A tryptophan in a loop of the target, a bacterial DUF5615 domain-containing protein, sat at the centre of the site addressed by this 82-residue minibinder. All structures and binding effects described here were computed, and none was measured.

Target sequence: MRLLIDAQLSGRRIARPLLLDGHDVLALSDRPDLDGLADPGVLALAVAEDRILVTRNSRDFSPLLREWAEAGRAHAGCVLIWTFRGSDYGPIIEGLRRLLAERPEQSAWRDLTIAL

Starting binder: EAILELNNRRPGSGTRWATLAIDFDPKSGLYIATAEVGFESGKILTVEFPFDSDDSSMSEEELAKFAARVRKLAAAEEKKLQ

Structure prediction before any mutation:
């Protein structure tokens, strides 16, 4: 499965276990060349690369997702981390593993938003 | 159990878009989880769940309660559209 992990989440702590599982993970925290990318750009990148966006920042991304839906623009899927702090790496990893195992087909995530 | 799913374009549901957010309400001093579901009919369902938190995180129990409420109300609205 292809993922984009938002800069507020630790890519090394979260992305590496998922990479070892065989997923294709882009962690923005590991990409200083993308450090200046605003939230609309992050969403556009996730869609352009067919990646599920993983973030704790539902406040900033949810209005963009509504704008895209109203404009007829699909997204590649979004996971909102609501029950864990950004430093709760284990629970975040296990939650993501479960979601990806339940929907192993990338296209099944189109326009899907999940809070966990 | 502590998972809420919203699909913007689920076939047969009549749902056009769906969003989830957590915002702080300074009036109450609480965070509010909000689900908004826009239907093809033009109806907008809004479900709010206030909760107390130090860091905007919900407990798993709170998310489960919120998710159950959203699912119940969305299903009722989908039935009206059939």
């Amino acid at each position: 499965m292809r993922l984009l992990i938002d800069a507020q989440l630790s890519g090394r702590r979260i992305a590496r276990p998922l990479l070892l599982d065989g997923h294709d993970v882009l962690a923005l925290s590991d990409r200083p060349d993308l450090d200046g990318l605003a939230d609309p750009g992050v969403l556009a990148l996730a869609v352009a690369e067919d990646r599920i966006l993983v973030t704790r920042n539902s406040r900033d991304f949810s209005p963009l997702l509504r704008e895209w839906a109203e404009a007829g623009r699909a997204h590649a899927g979004c996971v909102l981390i609501w029950t864990f702090r950004g430093s709760d790496y284990g629970p975040i990893i296990e939650g993501l593993r479960r979601l990806l195992a339940e929907r192993p087909e990338q296209s099944a995530w189109r326009d899907l938003t999940i809070a966990l | 159990e502590a998972i809420l799913e919203l699909n913007n374009r689920r076939p047969g549901s009549g749902t056009r878009w769906a969003t989830l957010a957590i915002d702080f309400d300074p009036k109450s001093g609480l965070y509010i989880a909000t689900a908004e579901v826009g239907f093809e009919s033009g109806k907008i369902l809004t479900v709010e769940f206030p909760f107390d938190s130090d860091d905007s995180s919900m407990s798993e129990e709170e998310l489960a309660k919120f998710a159950a409420r959203v699912r119940k109300l969305a299903a009722a609205e989908e039935k009206k559209l059939q």

That tryptophan, Trp82, was surrounded in the starting model by binder residues Leu20, Ile22, Ala33, Met58, Leu63 and Phe66. The binder's first strand paired with the target strand bearing Thr113 and Ala115, while its second ran along the target helix bearing Ser58, Ser62 and Arg66. Each trial was compared with the parent sequence, meaning the best design up to that point.

The first trial combined Arg9Asn with Leu20Trp and was expected to hurt binding greatly. The binder's loop residue 9 lost its contact with target Asp111. On the second strand, Trp20 kept the leucine's contacts and reached target Thr113, but the backbone hydrogen bond between Thr113 and binder Leu6 disappeared. The large ring may have disturbed the strand pairing, although the two substitutions could not be judged separately.

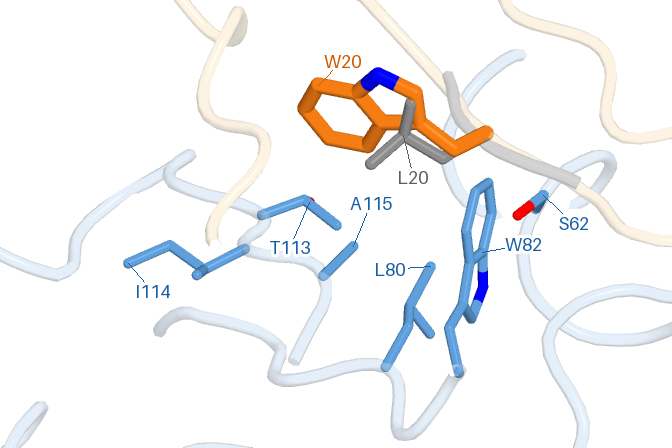
Leu20Trp is shown near target Leu80, Trp82 and Thr113, with the old side chain in gray, the new one in orange and target residues in blue. In every panel, a dashed line is a polar contact in that particular model; some don't hold up in repeat predictions, and the text doesn't count them.

Thr19Leu, on the second strand, was expected to make little difference. Threonine had rested against target Arg66, and leucine also reached Ser62 and Pro63. The wider contact brought no evident benefit, so the parent sequence stood.

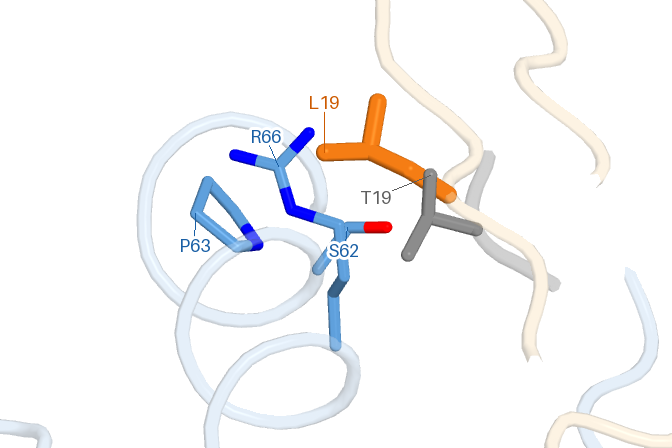
Thr19Leu is shown beside target Ser62, Pro63 and Arg66.

On the third strand, Glu36Tyr was expected to hurt. The glutamate had formed a salt bridge with target Arg66, whereas tyrosine only lay against it. A neutral ring was probably a poor exchange for a complementary charge.

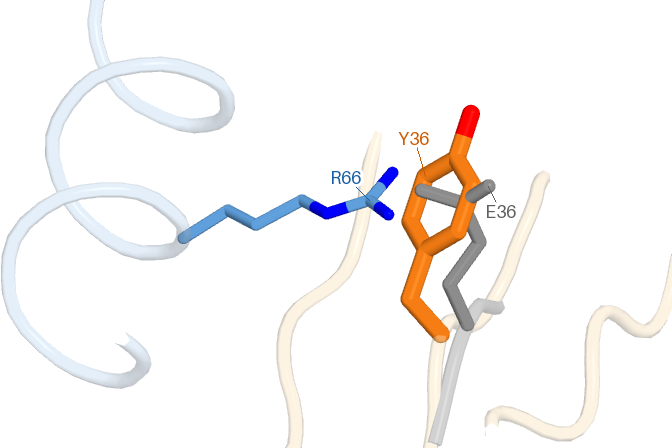
Glu36Tyr is shown with target Arg66.

Trp17Gln was also expected to hurt. This second-strand tryptophan had covered target Arg66 and Ala69, while glutamine merely grazed Ala69. An indole offers a broad face to an arginine side chain, and losing that face plausibly accounted for the setback.

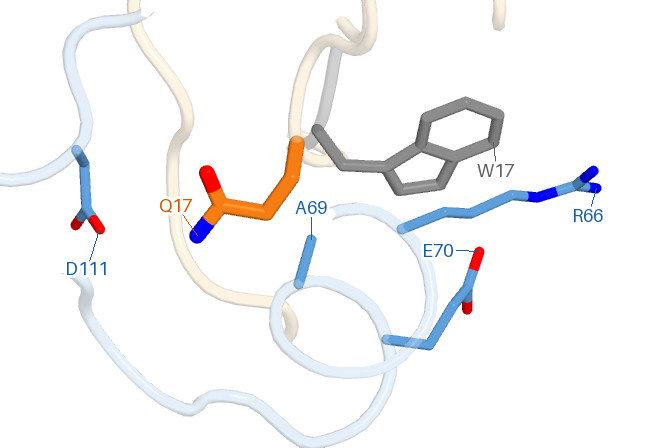
Trp17Gln is shown near target Arg66, Ala69 and Glu70.

Together, Leu20Ile and Phe66Leu were expected to hurt severely. Binder Leu20 had touched target Leu80 and Trp82, and Phe66 had met Trp82 from the binder's helix. The variant could not be placed reliably on the target, leaving no new contacts to interpret. Reshaping two sides of the tryptophan's pocket at once may have been too disruptive.

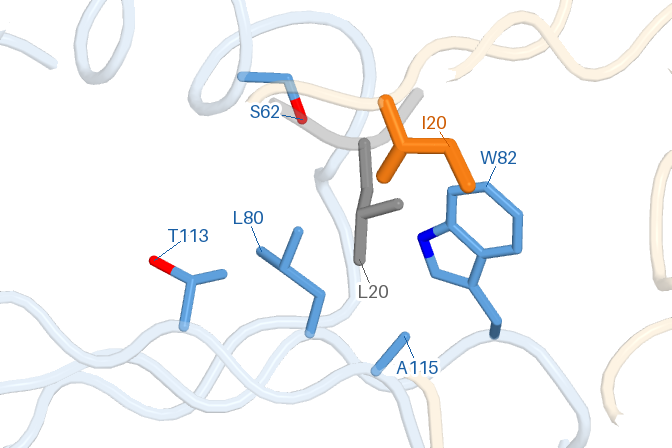
Leu20Ile is shown with target Ser62, Leu80 and Trp82.

Ala21Ser was expected to leave binding about the same, and it was not kept. This second-strand position only brushed target Ser62 and Trp82 with either side chain, so the added hydroxyl apparently had little to engage.

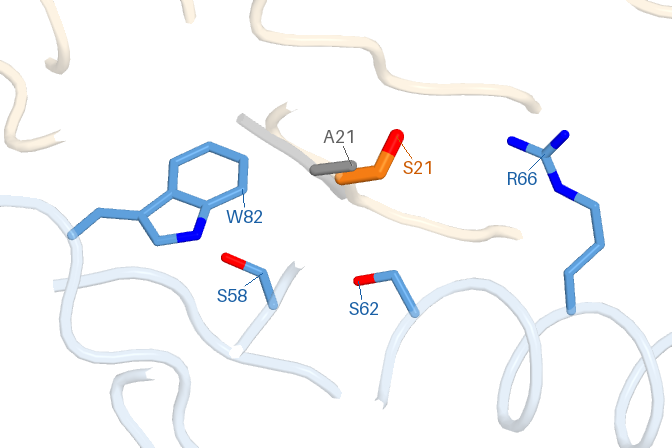
Ala21Ser is shown near target Ser58, Ser62 and Trp82.

The next trial paired Trp17Gln with Leu63Met, a combination expected to hurt. Gln17 contacted target Ala69 but no longer Arg66. In the binder's helix, Met63 retained the leucine's contacts with target Trp82, Thr83 and Ala115 and lost Leu116. Because Trp17Gln alone had fared similarly, there was no clear sign of a further cost from methionine.

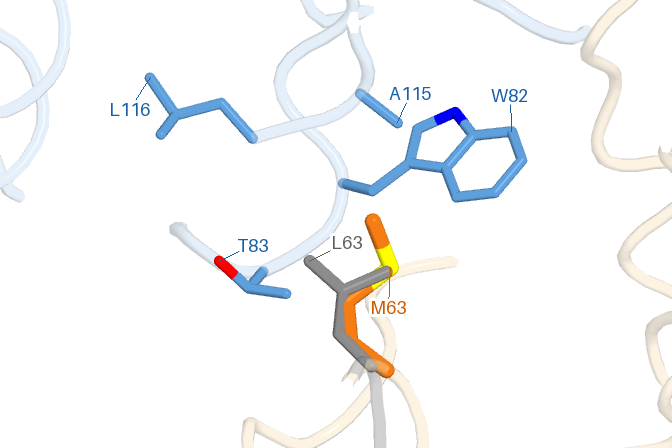
Leu63Met is shown with target Trp82, Thr83, Ala115 and Leu116.

Leu63Ile on its own was expected to hurt greatly. Isoleucine stayed against target Trp82 and Thr83 but reached neither Ala115 nor Leu116. It has the same volume as leucine and branches closer to the backbone, which suggested that shape and reach mattered here beyond simple hydrophobicity. The starting binder remained the parent sequence.

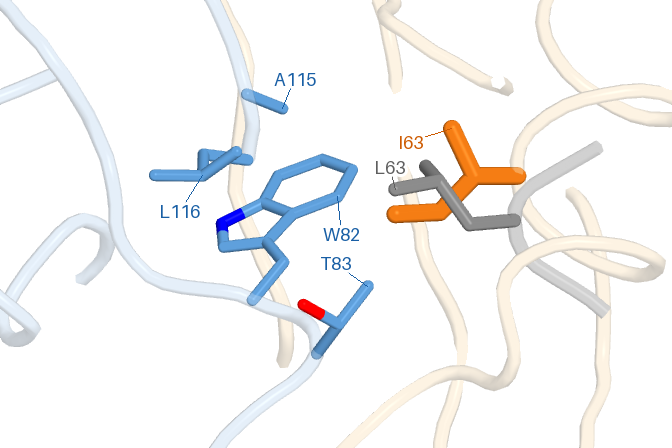
Leu63Ile is shown among target Trp82, Thr83, Ala115 and Leu116.

At the binder's amino terminus, Glu1Gln was expected to help, and it entered the parent sequence. The glutamate had held no stable contact in the starting model. Glutamine hydrogen-bonded to target Thr83 and leaned on Phe84, while binder Ile3 gained contact with target Leu116. Removing the negative charge may have let the terminus settle beside this largely nonpolar patch.

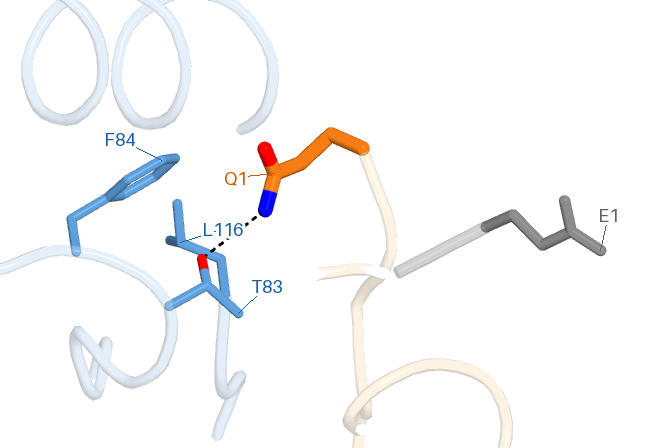
Glu1Gln is shown near target Thr83, Phe84 and Leu116, with the old binder superimposed on the new pose.

Ser57Val, in a binder loop, was likewise expected to help and was carried forward. Serine had only skimmed the target loop around Trp82, whereas valine nestled against Thr83, Phe84 and Arg85. Its methyl groups probably suited the aromatic ring and the nonpolar parts of the neighbouring side chains better than a small hydroxyl did.

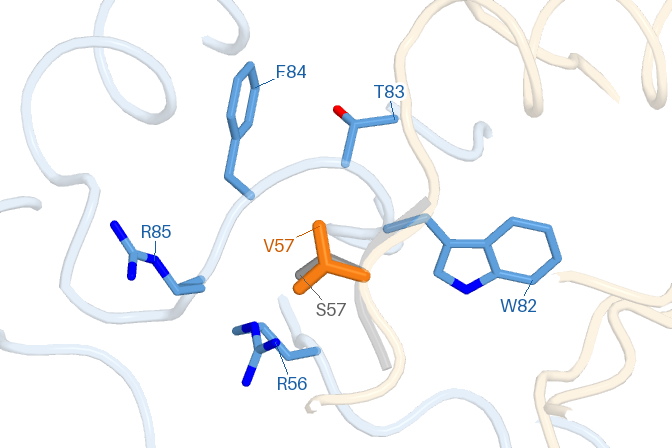
Ser57Val is shown beside target Thr83, Phe84 and Arg85.

Leu6Tyr with Arg9Leu was expected to hurt badly. On the first strand, Tyr6 preserved the backbone hydrogen bond to target Thr113. Binder Arg9, which in this parent sequence bonded to the backbone of target Ala69, gave way to a leucine lying against Asp111, and binder Ile3 lost touch with target Leu116. Placing a nonpolar group beside a carboxylate may have been costly, but a penalty from the bulkier tyrosine could not be excluded.

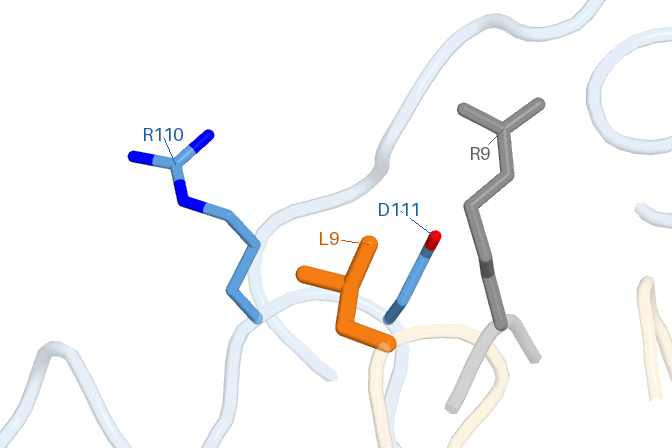
Arg9Leu is shown near target Arg110 and Asp111, with the old binder superimposed on the new pose.

Asn7Arg and Ser56Gly together were expected to help, and both joined the parent sequence. The first-strand asparagine had contacted target Asp111. Arginine kept that contact, added Leu112 and hydrogen-bonded to the backbones of Ala108 and Arg110, despite approaching the like charge of target Arg103. Binder loop residue 56 stayed at the fringe of the interface. The arginine's new bonds offered the more visible explanation, though glycine could have contributed by relaxing its loop.

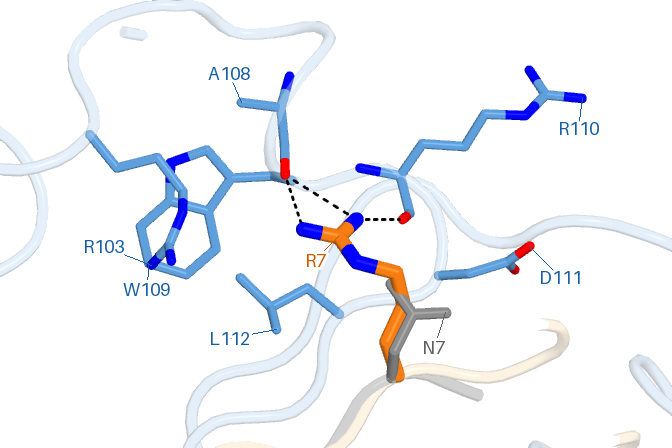
Asn7Arg is shown with target Arg103, Ala108, Arg110, Asp111 and Leu112.

Combining Met58Leu with Leu63Trp was expected to hurt greatly. Binder loop residue 58 still touched target Trp82 but lost its backbone hydrogen bond to it. Trp63 contacted target Ala115 instead of Leu116, and binder Gln1 and Ile3 lost contacts with target Phe84, Ile114 and Leu116. The large ring may have crowded the terminus, although either substitution could have borne the cost.

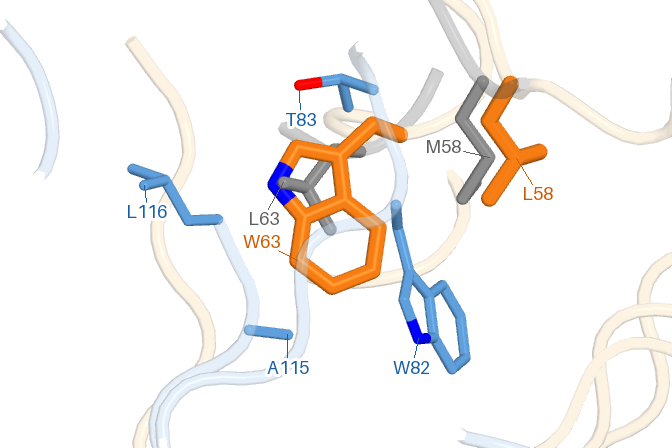
Leu63Trp and Met58Leu are shown with target Trp82, Thr83, Ala115 and Leu116.

Met58His, made alone, was expected to hurt severely. Histidine remained against target Trp82, but the backbone hydrogen bond was again absent. The binder's terminus also rearranged, with Gln1 leaving target Thr83 and Phe84 and Ile3 moving to Thr83 and Ala115. A rigid, polar ring may have kept the loop from sitting where its backbone could bond.

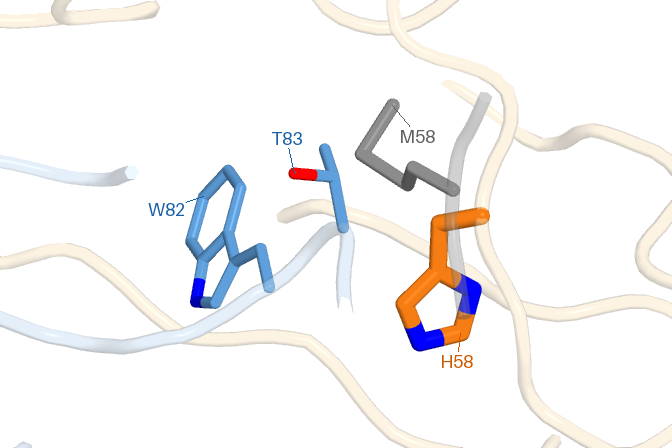
Met58His is shown beside target Trp82 and Thr83.

Leu20Ser was expected to have little net effect and was not adopted. Serine kept the backbone hydrogen bond to target Ser62 and the contact with Trp82 but lost Leu80. Binder Leu4 and Ala21 picked up contacts with target Trp82 and Ser58 respectively, perhaps offsetting that loss and others at the terminus. Leucine thus appeared dispensable here, so its removal alone was an unlikely explanation for the earlier paired results at this position.

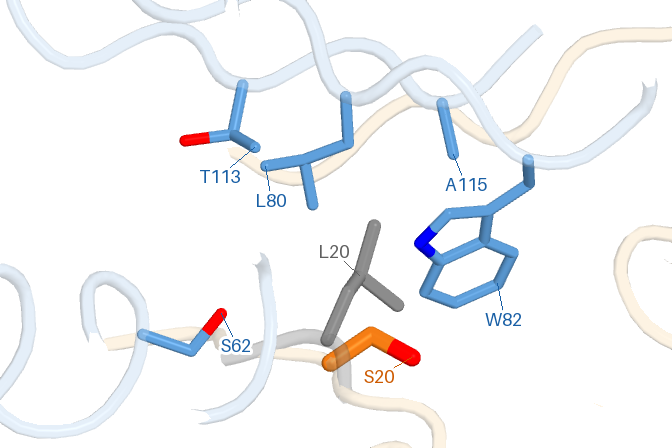
Leu20Ser is shown near target Ser62, Leu80 and Trp82.

With Met58Ile, binding was expected to stay about level, and methionine was retained. Isoleucine preserved both the contact with target Trp82 and the backbone hydrogen bond that the leucine and histidine variants had lost. Across these variants the outcome tracked that bond, suggesting that the side chain mattered largely through how it positioned the loop.

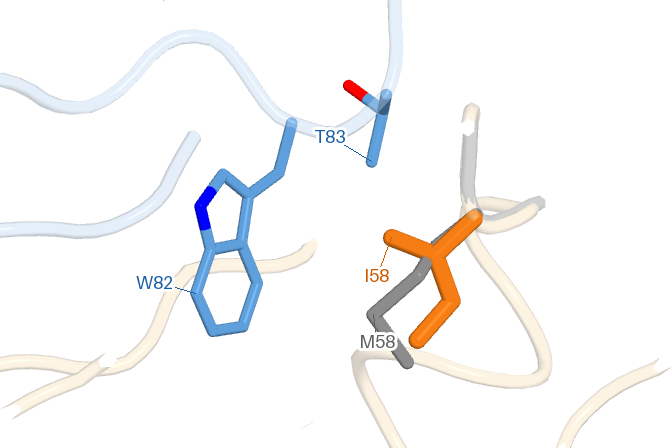
Met58Ile is shown with target Trp82 and Thr83.

Gln1Ala was expected neither to help nor to hurt, leaving the parent sequence unchanged. Alanine gave up the glutamine's hydrogen bond to target Thr83 and its contact with Phe84 at no evident cost. The earlier gain at this position therefore probably owed more to removing glutamate than to anything specific about glutamine.

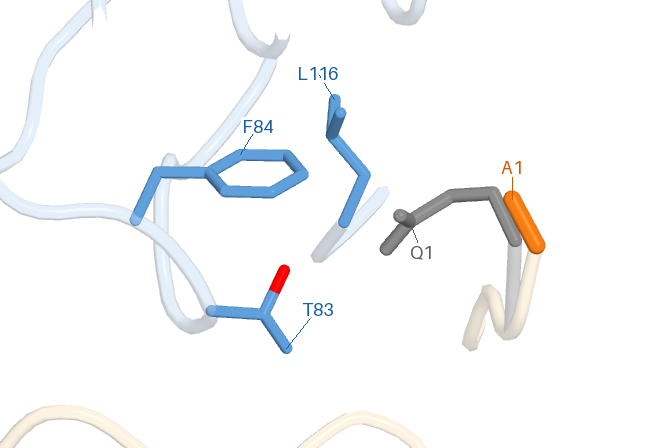
Gln1Ala is shown near target Thr83, Phe84 and Leu116.

The best design overall carried Glu1Gln, Asn7Arg, Ser56Gly and Ser57Val. It was predicted to bind far better than the starting binder, and its interface was modelled with confidence.

Final binder: QAILELRNRRPGSGTRWATLAIDFDPKSGLYIATAEVGFESGKILTVEFPFDSDDGVMSEEELAKFAARVRKLAAAEEKKLQ

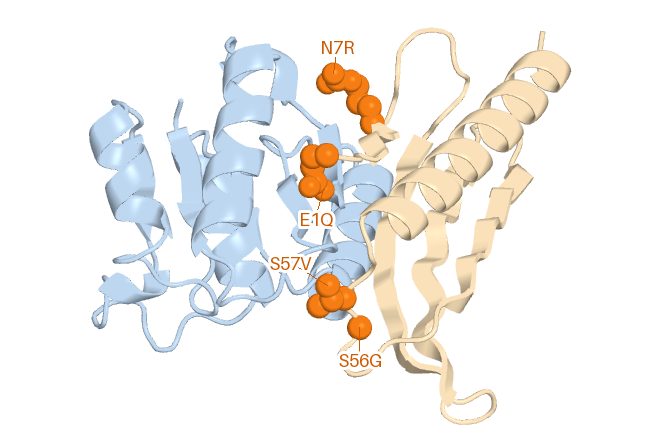
The whole final complex is shown with the target in pale blue, the binder in pale orange and the side chains that differ from the start as orange spheres.

Taken together, the predictions favored a binder that enclosed target Trp82 in nonpolar side chains and secured the surrounding surface with backbone hydrogen bonds. Binder Leu4, Leu6 and Asn8 paired with target Ala115, Thr113 and Asp111, while binder Leu20, Ile22, Ala33, Met58, Leu63 and Phe66 lined the pocket. Position 63 favored leucine's shape, and position 58 favored methionine or isoleucine, which preserved the backbone bond to Trp82. Target Arg66 was best served by tryptophan at binder position 17 and an acidic side chain at 36. At the binder's edges, the models preferred an uncharged residue at 1, valine at 57, and arginine at 7 in company with glycine at 56, while positions 19, 20 and 21 each tolerated some change.

The predictions argued against isoleucine at 63, histidine at 58, and giving up either Trp17 or Glu36. They also counselled caution over replacing Arg9 or Phe66, placing large aromatic rings at 6, 20 or 63, and using isoleucine at 20 or leucine at 58, although those substitutions were tested only in pairs.